Antibody Fv variants against fluoroacetyl-CoA thioesterase

Target, bacterial fluoroacetyl-CoA thioesterase: MHIPVGVSATKTWTVTRELTIARVDDRLPAVLATPMMIYLMEIAAAEAIQPYLPEGWISVGISVAVRHLAATPVGMTVTARAEVVAVDERSVTFSVEAYDEREKIGEGTHARAPIELARFLHRLAVKTPPETA

Starting Fv, numbered sequentially along each chain: VH: QVQLVQSGAEVKKPGSSVKVSCKASGYTAGYDQASWVRQAPGQGLEYLGYINLDDGYTNYNDKFKGRVTITADKSTSTAYMELSSLRSEDTAVYYCARLLRYEDGSSSMVWGQGTMVTVSS VL: DVVMTQSPLSLPVTLGQPASISCRSSQSLQVPGLVIFLYWFQQRPGQSPRRLIYKGSIRQSGVPDRFSGSGSGTDFTLKISRVEAEDVGVYYCMQNPQSPWTFGQGTKLEIK

A model of the two together, with the target as the first chain:
């Protein structure tokens, strides 16, 4: 499979309360939670390379190394951008960034592994919870 | 233009085996996956299994556990399906379907003409 | 096994009118990131099946634009905007993320 270096995609959300850290406790600030910024970056990365994968294939995340640089309140939009910077036999490495309407709010690197989903699920099926007799 | 040609019709006795071939012509190197599907007379479609021709990985429908074997010869772009311990209910048209990926990144699914396998005493 | 349930099983249609076929799966066929592992096939009388739609909504090359697929999660639809005589046959939905790959029962489309 051939995945070009430099291919990119973006993904945009409007920050809702469900995307904020206040989701877990109303006393916390209603600002975009770091895991949700990371998830938006992952979505952008997955979408950037999906067109280059064979049918029946997807990508799964294998590493994330990012900094959350600024807070974003409910009602603002956040855009993540992912760009392929390296491709090897088993993984694709991305540069990832995120911006709100005012400033850069996050940056770092992300790696994903292309997988054949049917094969992945078949192998996963043998990993079952311990049984109690 | 890619064409799939399957081997000819077979009449078999119960307890024997059948091996059906599926050759792709007009296709050059790329990702290639072959799946096998059968259709009993008047019935719907039933999956048997698939093989990835690039690395030989196979997956089988557990309904046929131990009776179906799918193999391939990558150099001739040919896939094979062997069904053993044949029963009368194995009477069906057996189809090969290939998912082919080309160097330009495009892909297509192509079906063979089908192979009638009749199991009778 | 993922059970695929089609409705209706028999579909008489007046030539030139629209047709709609429903498919429901016993499990979600949608992977996060909008990848959908739902396929539609047509089998004309006496012929091999051919793929019409893959990934829920993408037409196979060579398939007329009167065919469209839609849906998400567990509920999917194949539509033919204006049925032509050559559309007679049996239509199947299928999933492949889970082994074994499973088909719906088929919908027989006839011109009335």
């Amino acid at each position: 499979m051939h995945i070009p270096v430099g291919v990119s995609a973006t993904k945009t959300w409007t920050v809702t309360r469900e995307l904020t850290i206040a989701r877990v406790d109303d006393r916390l600030p209603a600002v975009l939670a770091t895991p949700m910024m990371i998830y938006l970056m992952e979505i952008a990365a997955a979408e950037a390379i999906q067109p280059y994968l064979p049918e029946g294939w997807i990508s799964v995340g294998i590493s994330v190394a990012v900094r959350h640089l600024a807070a974003t309140p409910v009602g603002m939009t956040v855009t993540a951008r992912a760009e392929v910077v390296a491709v090897d036999e088993r993984s694709v490495t991305f540069s990832v960034e995120a911006y709100d309407e005012r400033e850069k709010i996050g940056e770092g690197t992300h790696a994903r592994a292309p997988i054949e989903l049917a094969r992945f699920l078949h192998r996963l099926a043998v990993k079952t919870p311990p049984e109690t007799a | 233009q890619v064409q799939l040609v399957q081997s000819g019709a077979e009449v078999k006795k119960p307890g024997s085996s059948v091996k059906v071939s599926c050759k792709a012509s007009g296709y050059t190197a790329g990702y290639d996956q072959a799946s096998w599907v059968r259709q009993a007379p008047g019935q719907g479609l039933e999956y048997l299994g698939y093989i990835n021709l690039d690395d030989g990985y196979t997956n089988y429908n557990d309904k046929f556990k131990g009776r179906v074997t799918i193999t391939a010869d990558k150099s001739t772009s040919t896939a094979y399906m062997e069904l053993s311990s044949l029963r009368s209910e194995d009477t069906a048209v057996y189809y090969c379907a290939r998912l082919l990926r080309y160097e330009d990144g495009s892909s297509s699914m192509v079906w063979g003409q089908g192979t009638m396998v009749t199991v009778s005493s | 096994d993922v059970v695929m349930t089609q409705s209706p099983l028999s579909l008489p249609v007046t030539l030139g009118q629209p047709a709609s076929i429903s498919c429901r799966s016993s499990q979600s066929l949608q992977v996060p990131g909008l990848v959908i592992f739902l396929y539609w096939f047509q089998q004309r009388p006496g012929q091999s099946p051919r793929r019409l739609i893959y990934k829920g909504s993408i037409r196979q090359s060579g398939v007329p634009d009167r065919f469209s697929g839609s849906g998400s999660g567990t509920d999917f639809t194949l539509k033919i905007s204006r049925v032509e005589a050559e559309d007679v046959g049996v239509y199947y939905c299928m999933q492949n993320p889970q082994s074994p790959w499973t088909f719906g029962q088929g919908t027989k489309l006839e011109i009335k």

All complexes here are computed models, and the binding outcomes are predictions rather than measurements.

1. This variant pairs Y to R at heavy-chain position 31 (CDR-H1) with G to D at light-chain position 33 (CDR-L1). The tyrosine rests on target P54, and the glycine grazes target E47. Entry note: the variant is predicted to bind less tightly than the starting design. It has no reliable pose from which to read contacts. An aspartate near E47 might be repelled, but either mutation could be responsible. Neither is kept.

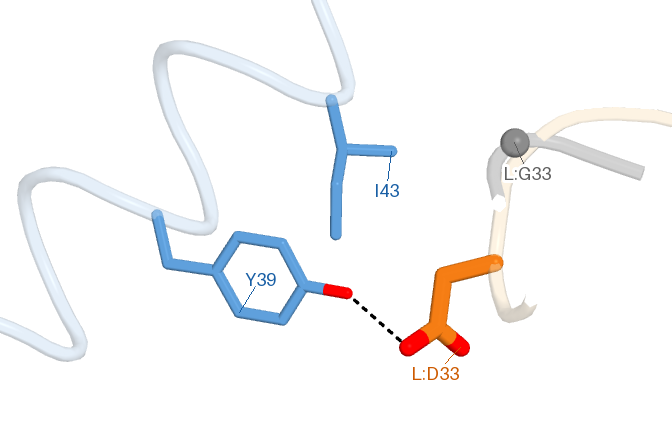
Light-chain G to D at position 33 beside target Y39 and I43, with the old residue gray, the new one orange and target residues blue. Throughout, dashed lines are the polar contacts of just the one model drawn; the text follows the consensus of the predictions, so the two can differ.

2. The mutations are N to R at heavy-chain position 59 (CDR-H2) and P to I at light-chain position 97 (CDR-L3). The asparagine brushes target H122, and the proline sits against L117 on a target helix. Basically, the pair pushes predicted binding sharply downward. The complex cannot be modelled with confidence. Crowding along the helix is possible, though the two effects cannot be separated. Both are dropped.

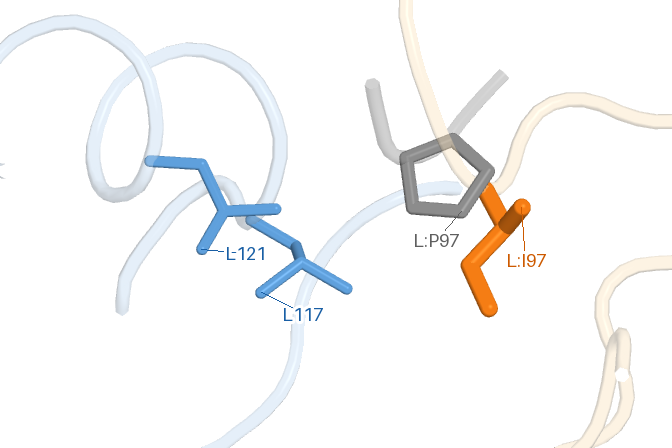
Light-chain P to I at position 97, with target L117 and L121.

3. The mutation is R to F at heavy-chain position 101 (CDR-H3). The arginine hydrogen-bonds to the backbone of target Y52 and L53 and lies against P54. Annotation: probably a worse binder. No dependable pose emerges. A rigid ring may fit this turn of the target less well than a flexible chain does. The arginine stays.

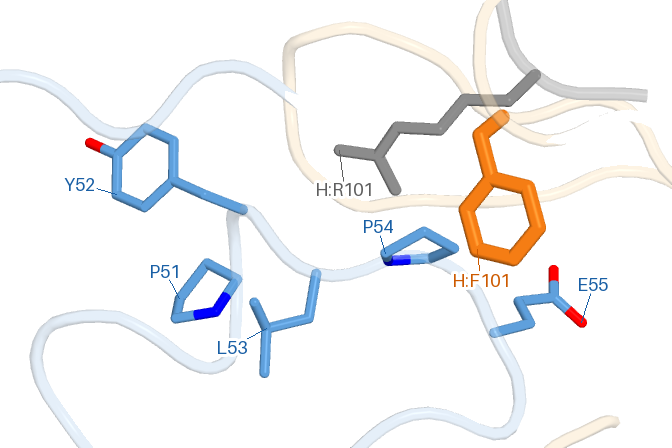
Heavy-chain R to F at position 101, laid onto the earlier design's pose, with target P51 through E55.

4. Next is P to A at light-chain position 97, alone, changing the residue that meets target L117. Entry note: the alanine variant is predicted to bind far less tightly than the starting design. Its placement on the target is uncertain. Alanine may offer too little nonpolar surface to cover the leucine, and it also gives up proline's restraint on the loop. The starting design stands.

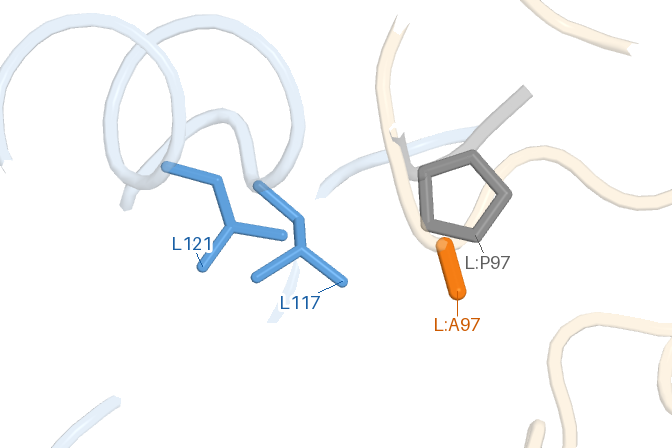
Light-chain P to A at position 97, with target L117 and L121.

5. The mutation is Y to L at light-chain position 54, a framework site that leans on E55 in a target loop. Basically, predicted binding goes nowhere. Leucine only skims E55, which suggests that the tyrosine's closer contact brings little net benefit. The mutation is not carried forward.

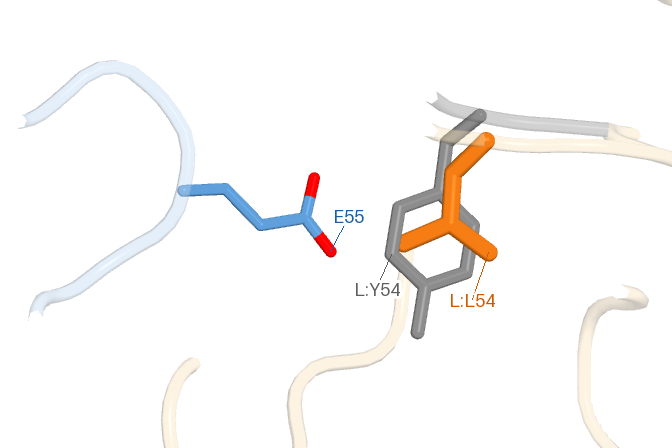
Light-chain Y to L at position 54, with target E55.

6. Y to M at heavy-chain position 31 replaces the ring that rests on target P54. Annotation: probably a neutral change. Methionine finds no lasting contact with the target, so the ring's contribution appears small in this design. The starting design remains the best design so far.

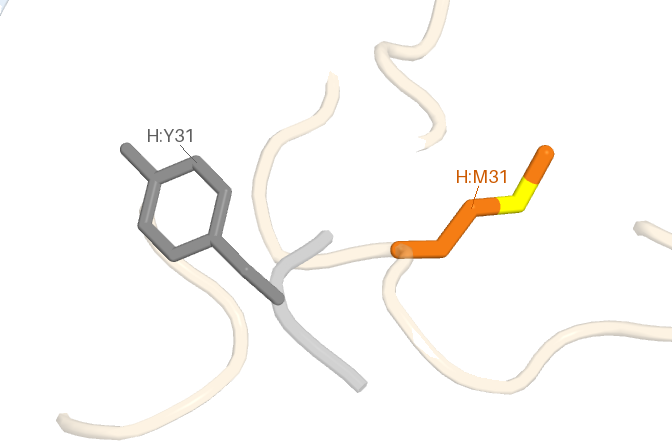
Heavy-chain Y to M at position 31, with the old binder laid onto the new pose and no target residue near enough to draw.

7. Y to F at light-chain position 54 removes the hydroxyl from the ring lying against target E55. Entry note: this variant is predicted to bind more tightly than the best design so far. Phenylalanine still lies against E55, while light-chain V35 loses contact with target Q50. These contacts do not explain the gain. Light-chain F54 is carried forward.

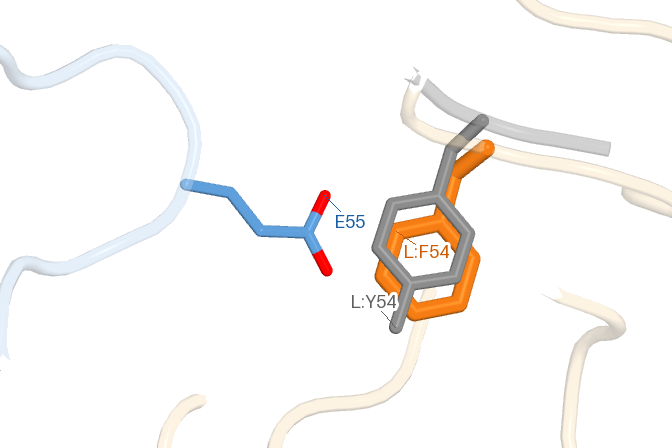
Light-chain Y to F at position 54, with target E55.

8. Two light-chain CDR-L1 mutations come together: P to Y at position 32 and L to F at position 34. The proline has no stable target contact, and the leucine covers A46 and E47 on a target helix. Basically, the pair moves modelled binding upward. Light-chain Y32 settles against target A46 and I58 and hydrogen-bonds to R112 and the S59 backbone. Light-chain F34 keeps the leucine's contacts and adds target Q50, while light-chain V35 picks up target Q50 and I58. The rings probably fill the space between helix and strand more completely, though neither can be credited alone here. Both are kept.

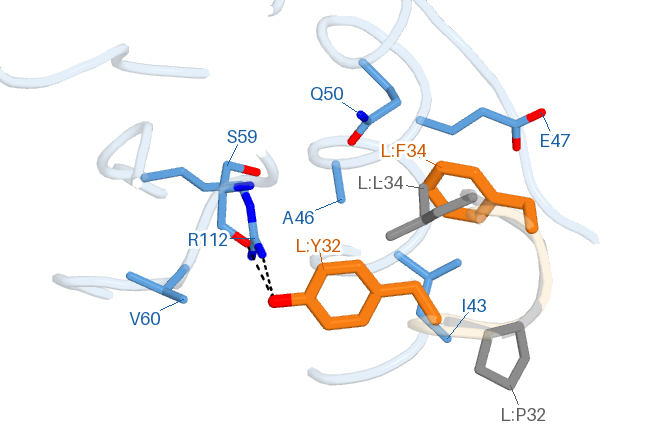
Light-chain P to Y at position 32 and L to F at position 34, with target I43, A46, E47, Q50, S59, V60 and R112.

9. The mutation is R to M at heavy-chain position 101, where arginine now hydrogen-bonds to the target Y52 backbone and touches P54. Annotation: binding is expected to stay about the same. Methionine keeps the P54 contact without the backbone bond, and heavy-chain Y31 gains a hydrogen bond to target W57. Flexible packing may suffice, or the new bond may offset the loss. The arginine is retained.

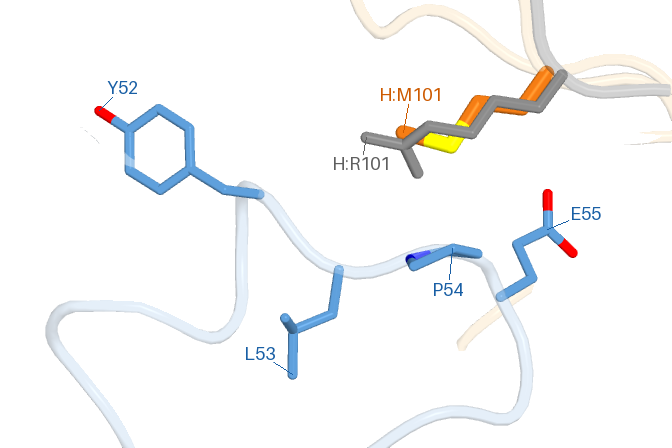
Heavy-chain R to M at position 101, with target Y52, L53, P54 and E55.

10. P to M at light-chain position 97 again changes the partner of target L117. Entry note: computed binding is tighter than for the best design so far. Methionine also sits on L117, and heavy-chain Y31 gains contact with target P54 and a hydrogen bond to W57. A long, unbranched nonpolar chain may mould to the leucine in a way that short alanine or branched isoleucine cannot, although isoleucine appears only alongside another mutation. Light-chain M97 is kept.

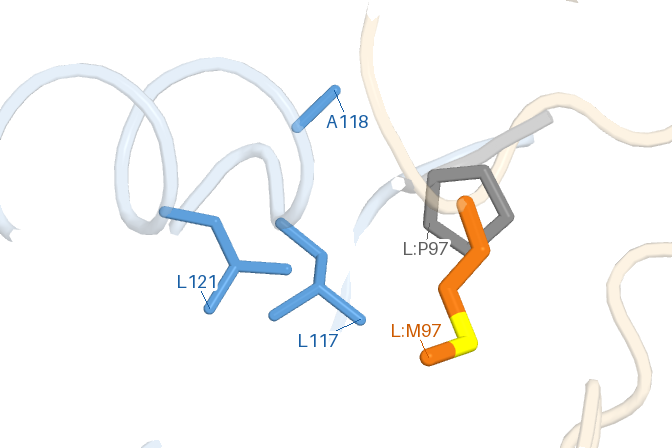
Light-chain P to M at position 97, with target L117, A118 and L121.

11. The mutation is W to F at light-chain position 101 (CDR-L3), where tryptophan makes only glancing contact with target A118. Annotation: probably a better binder, by prediction. Phenylalanine rests more fully on A118, perhaps because the smaller ring fits more easily against the helix. Light-chain F101 joins the best design so far.

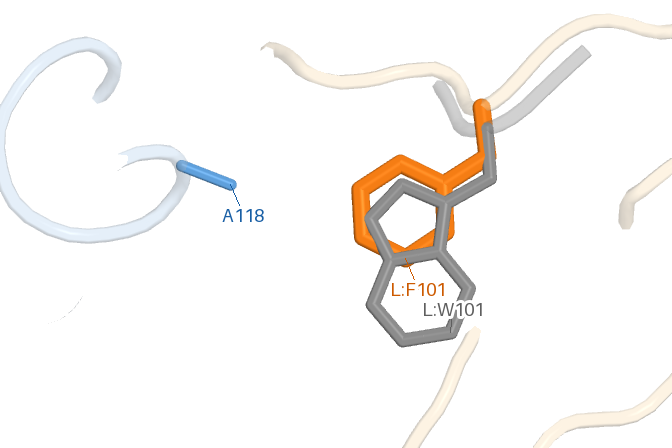
Light-chain W to F at position 101, with target A118.

12. F to Y at light-chain position 54 restores the hydroxyl to the ring touching target E55. Basically, this leaves predicted binding about where it is. Tyrosine makes the same contact. The preference for phenylalanine in variant 7 may therefore depend on the rest of the interface. The phenylalanine stays.

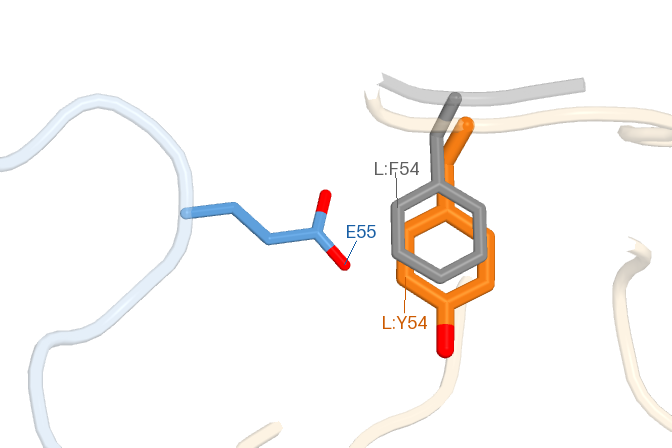
Light-chain F to Y at position 54, with target E55.

13. R to M at heavy-chain position 101 returns in the updated design, where arginine hydrogen-bonds to the backbone of target P51 and L53 and leans on Y52. Entry note: the variant is expected to bind about as tightly as the best design so far. Methionine lies along target Y52, L53 and P54, so nonpolar contact plausibly makes up for the lost bonds. The mutation is not adopted.

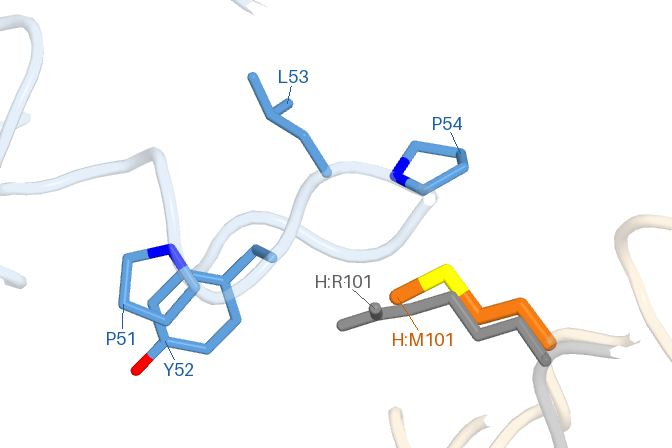
Heavy-chain R to M at position 101, with target P51, Y52, L53 and P54.

14. The mutation is Y to T at light-chain position 32. The tyrosine contacts target A46 and I58 and hydrogen-bonds to R112 and the S59 backbone. Basically, threonine pulls predicted binding downward. It holds no steady contact, probably being too short to bring its hydroxyl to the target strands. This supports a role for the tyrosine in the gain of variant 8, and the tyrosine stays.

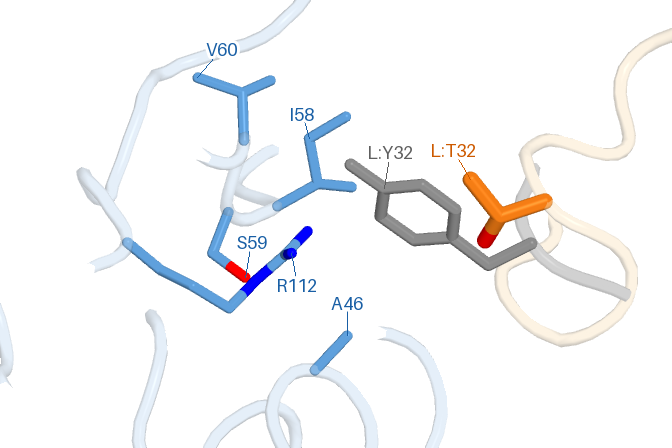
Light-chain Y to T at position 32, with target A46, I58, S59, V60 and R112.

15. F to Y at light-chain position 37 (CDR-L1) adds a hydroxyl to a ring set among target G56, I58 and L117. Annotation: probably a far worse binder, by prediction. Tyrosine keeps G56 and L117 but loses I58, which light-chain V31 now touches. The hydroxyl is likely costly to bury in this nonpolar patch and may shift the ring. The phenylalanine is retained.

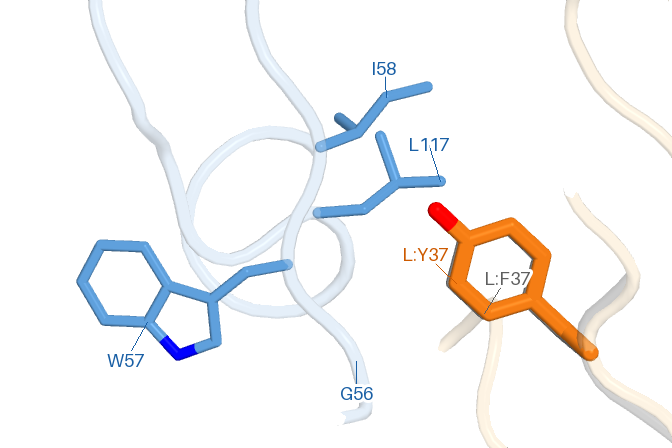
Light-chain F to Y at position 37, with target G56, W57, I58 and L117.

The best design overall is variant 11, which has a confidently modelled interface and is predicted to bind far better than the start. All its mutations are in the light chain: P to Y at position 32, L to F at 34, Y to F at 54, P to M at 97 and W to F at 101.

Final Fv: VH: QVQLVQSGAEVKKPGSSVKVSCKASGYTAGYDQASWVRQAPGQGLEYLGYINLDDGYTNYNDKFKGRVTITADKSTSTAYMELSSLRSEDTAVYYCARLLRYEDGSSSMVWGQGTMVTVSS VL: DVVMTQSPLSLPVTLGQPASISCRSSQSLQVYGFVIFLYWFQQRPGQSPRRLIFKGSIRQSGVPDRFSGSGSGTDFTLKISRVEAEDVGVYYCMQNMQSPFTFGQGTKLEIK

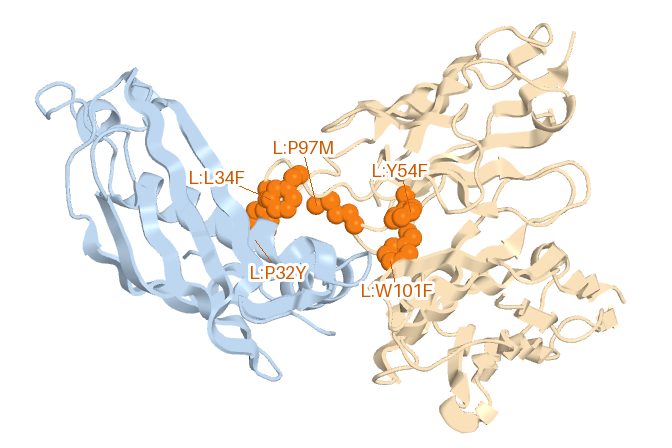
The whole final complex, with the target pale blue, the binder pale orange and side chains that differ from the start as orange spheres.

The predictions favor aromatic and nonpolar light-chain side chains over target A46, I58, L117 and A118. In CDR-L1, that means phenylalanine at 37 and a tyrosine at 32 that reaches target S59 and R112, accompanied by phenylalanine at 34, whose separate effect is untested. In CDR-L3, it means methionine at 97 and phenylalanine at 101.

The target loop around P54 and E55 appears more tolerant. Heavy-chain 101 accepts flexible arginine or methionine, heavy-chain 31 accepts tyrosine or methionine, and phenylalanine at light-chain 54 matches or beats tyrosine. Salt bridges from heavy-chain D55 to target R119 and from light-chain R51 to target E55 appear in both the starting and final models, but no variant tests them.

The predictions most strongly disfavor tyrosine at light-chain 37 and alanine at light-chain 97, along with the pairing of light-chain I97 and heavy-chain R59. They also count against a short threonine at light-chain 32, phenylalanine at heavy-chain 101, and heavy-chain R31 combined with light-chain D33.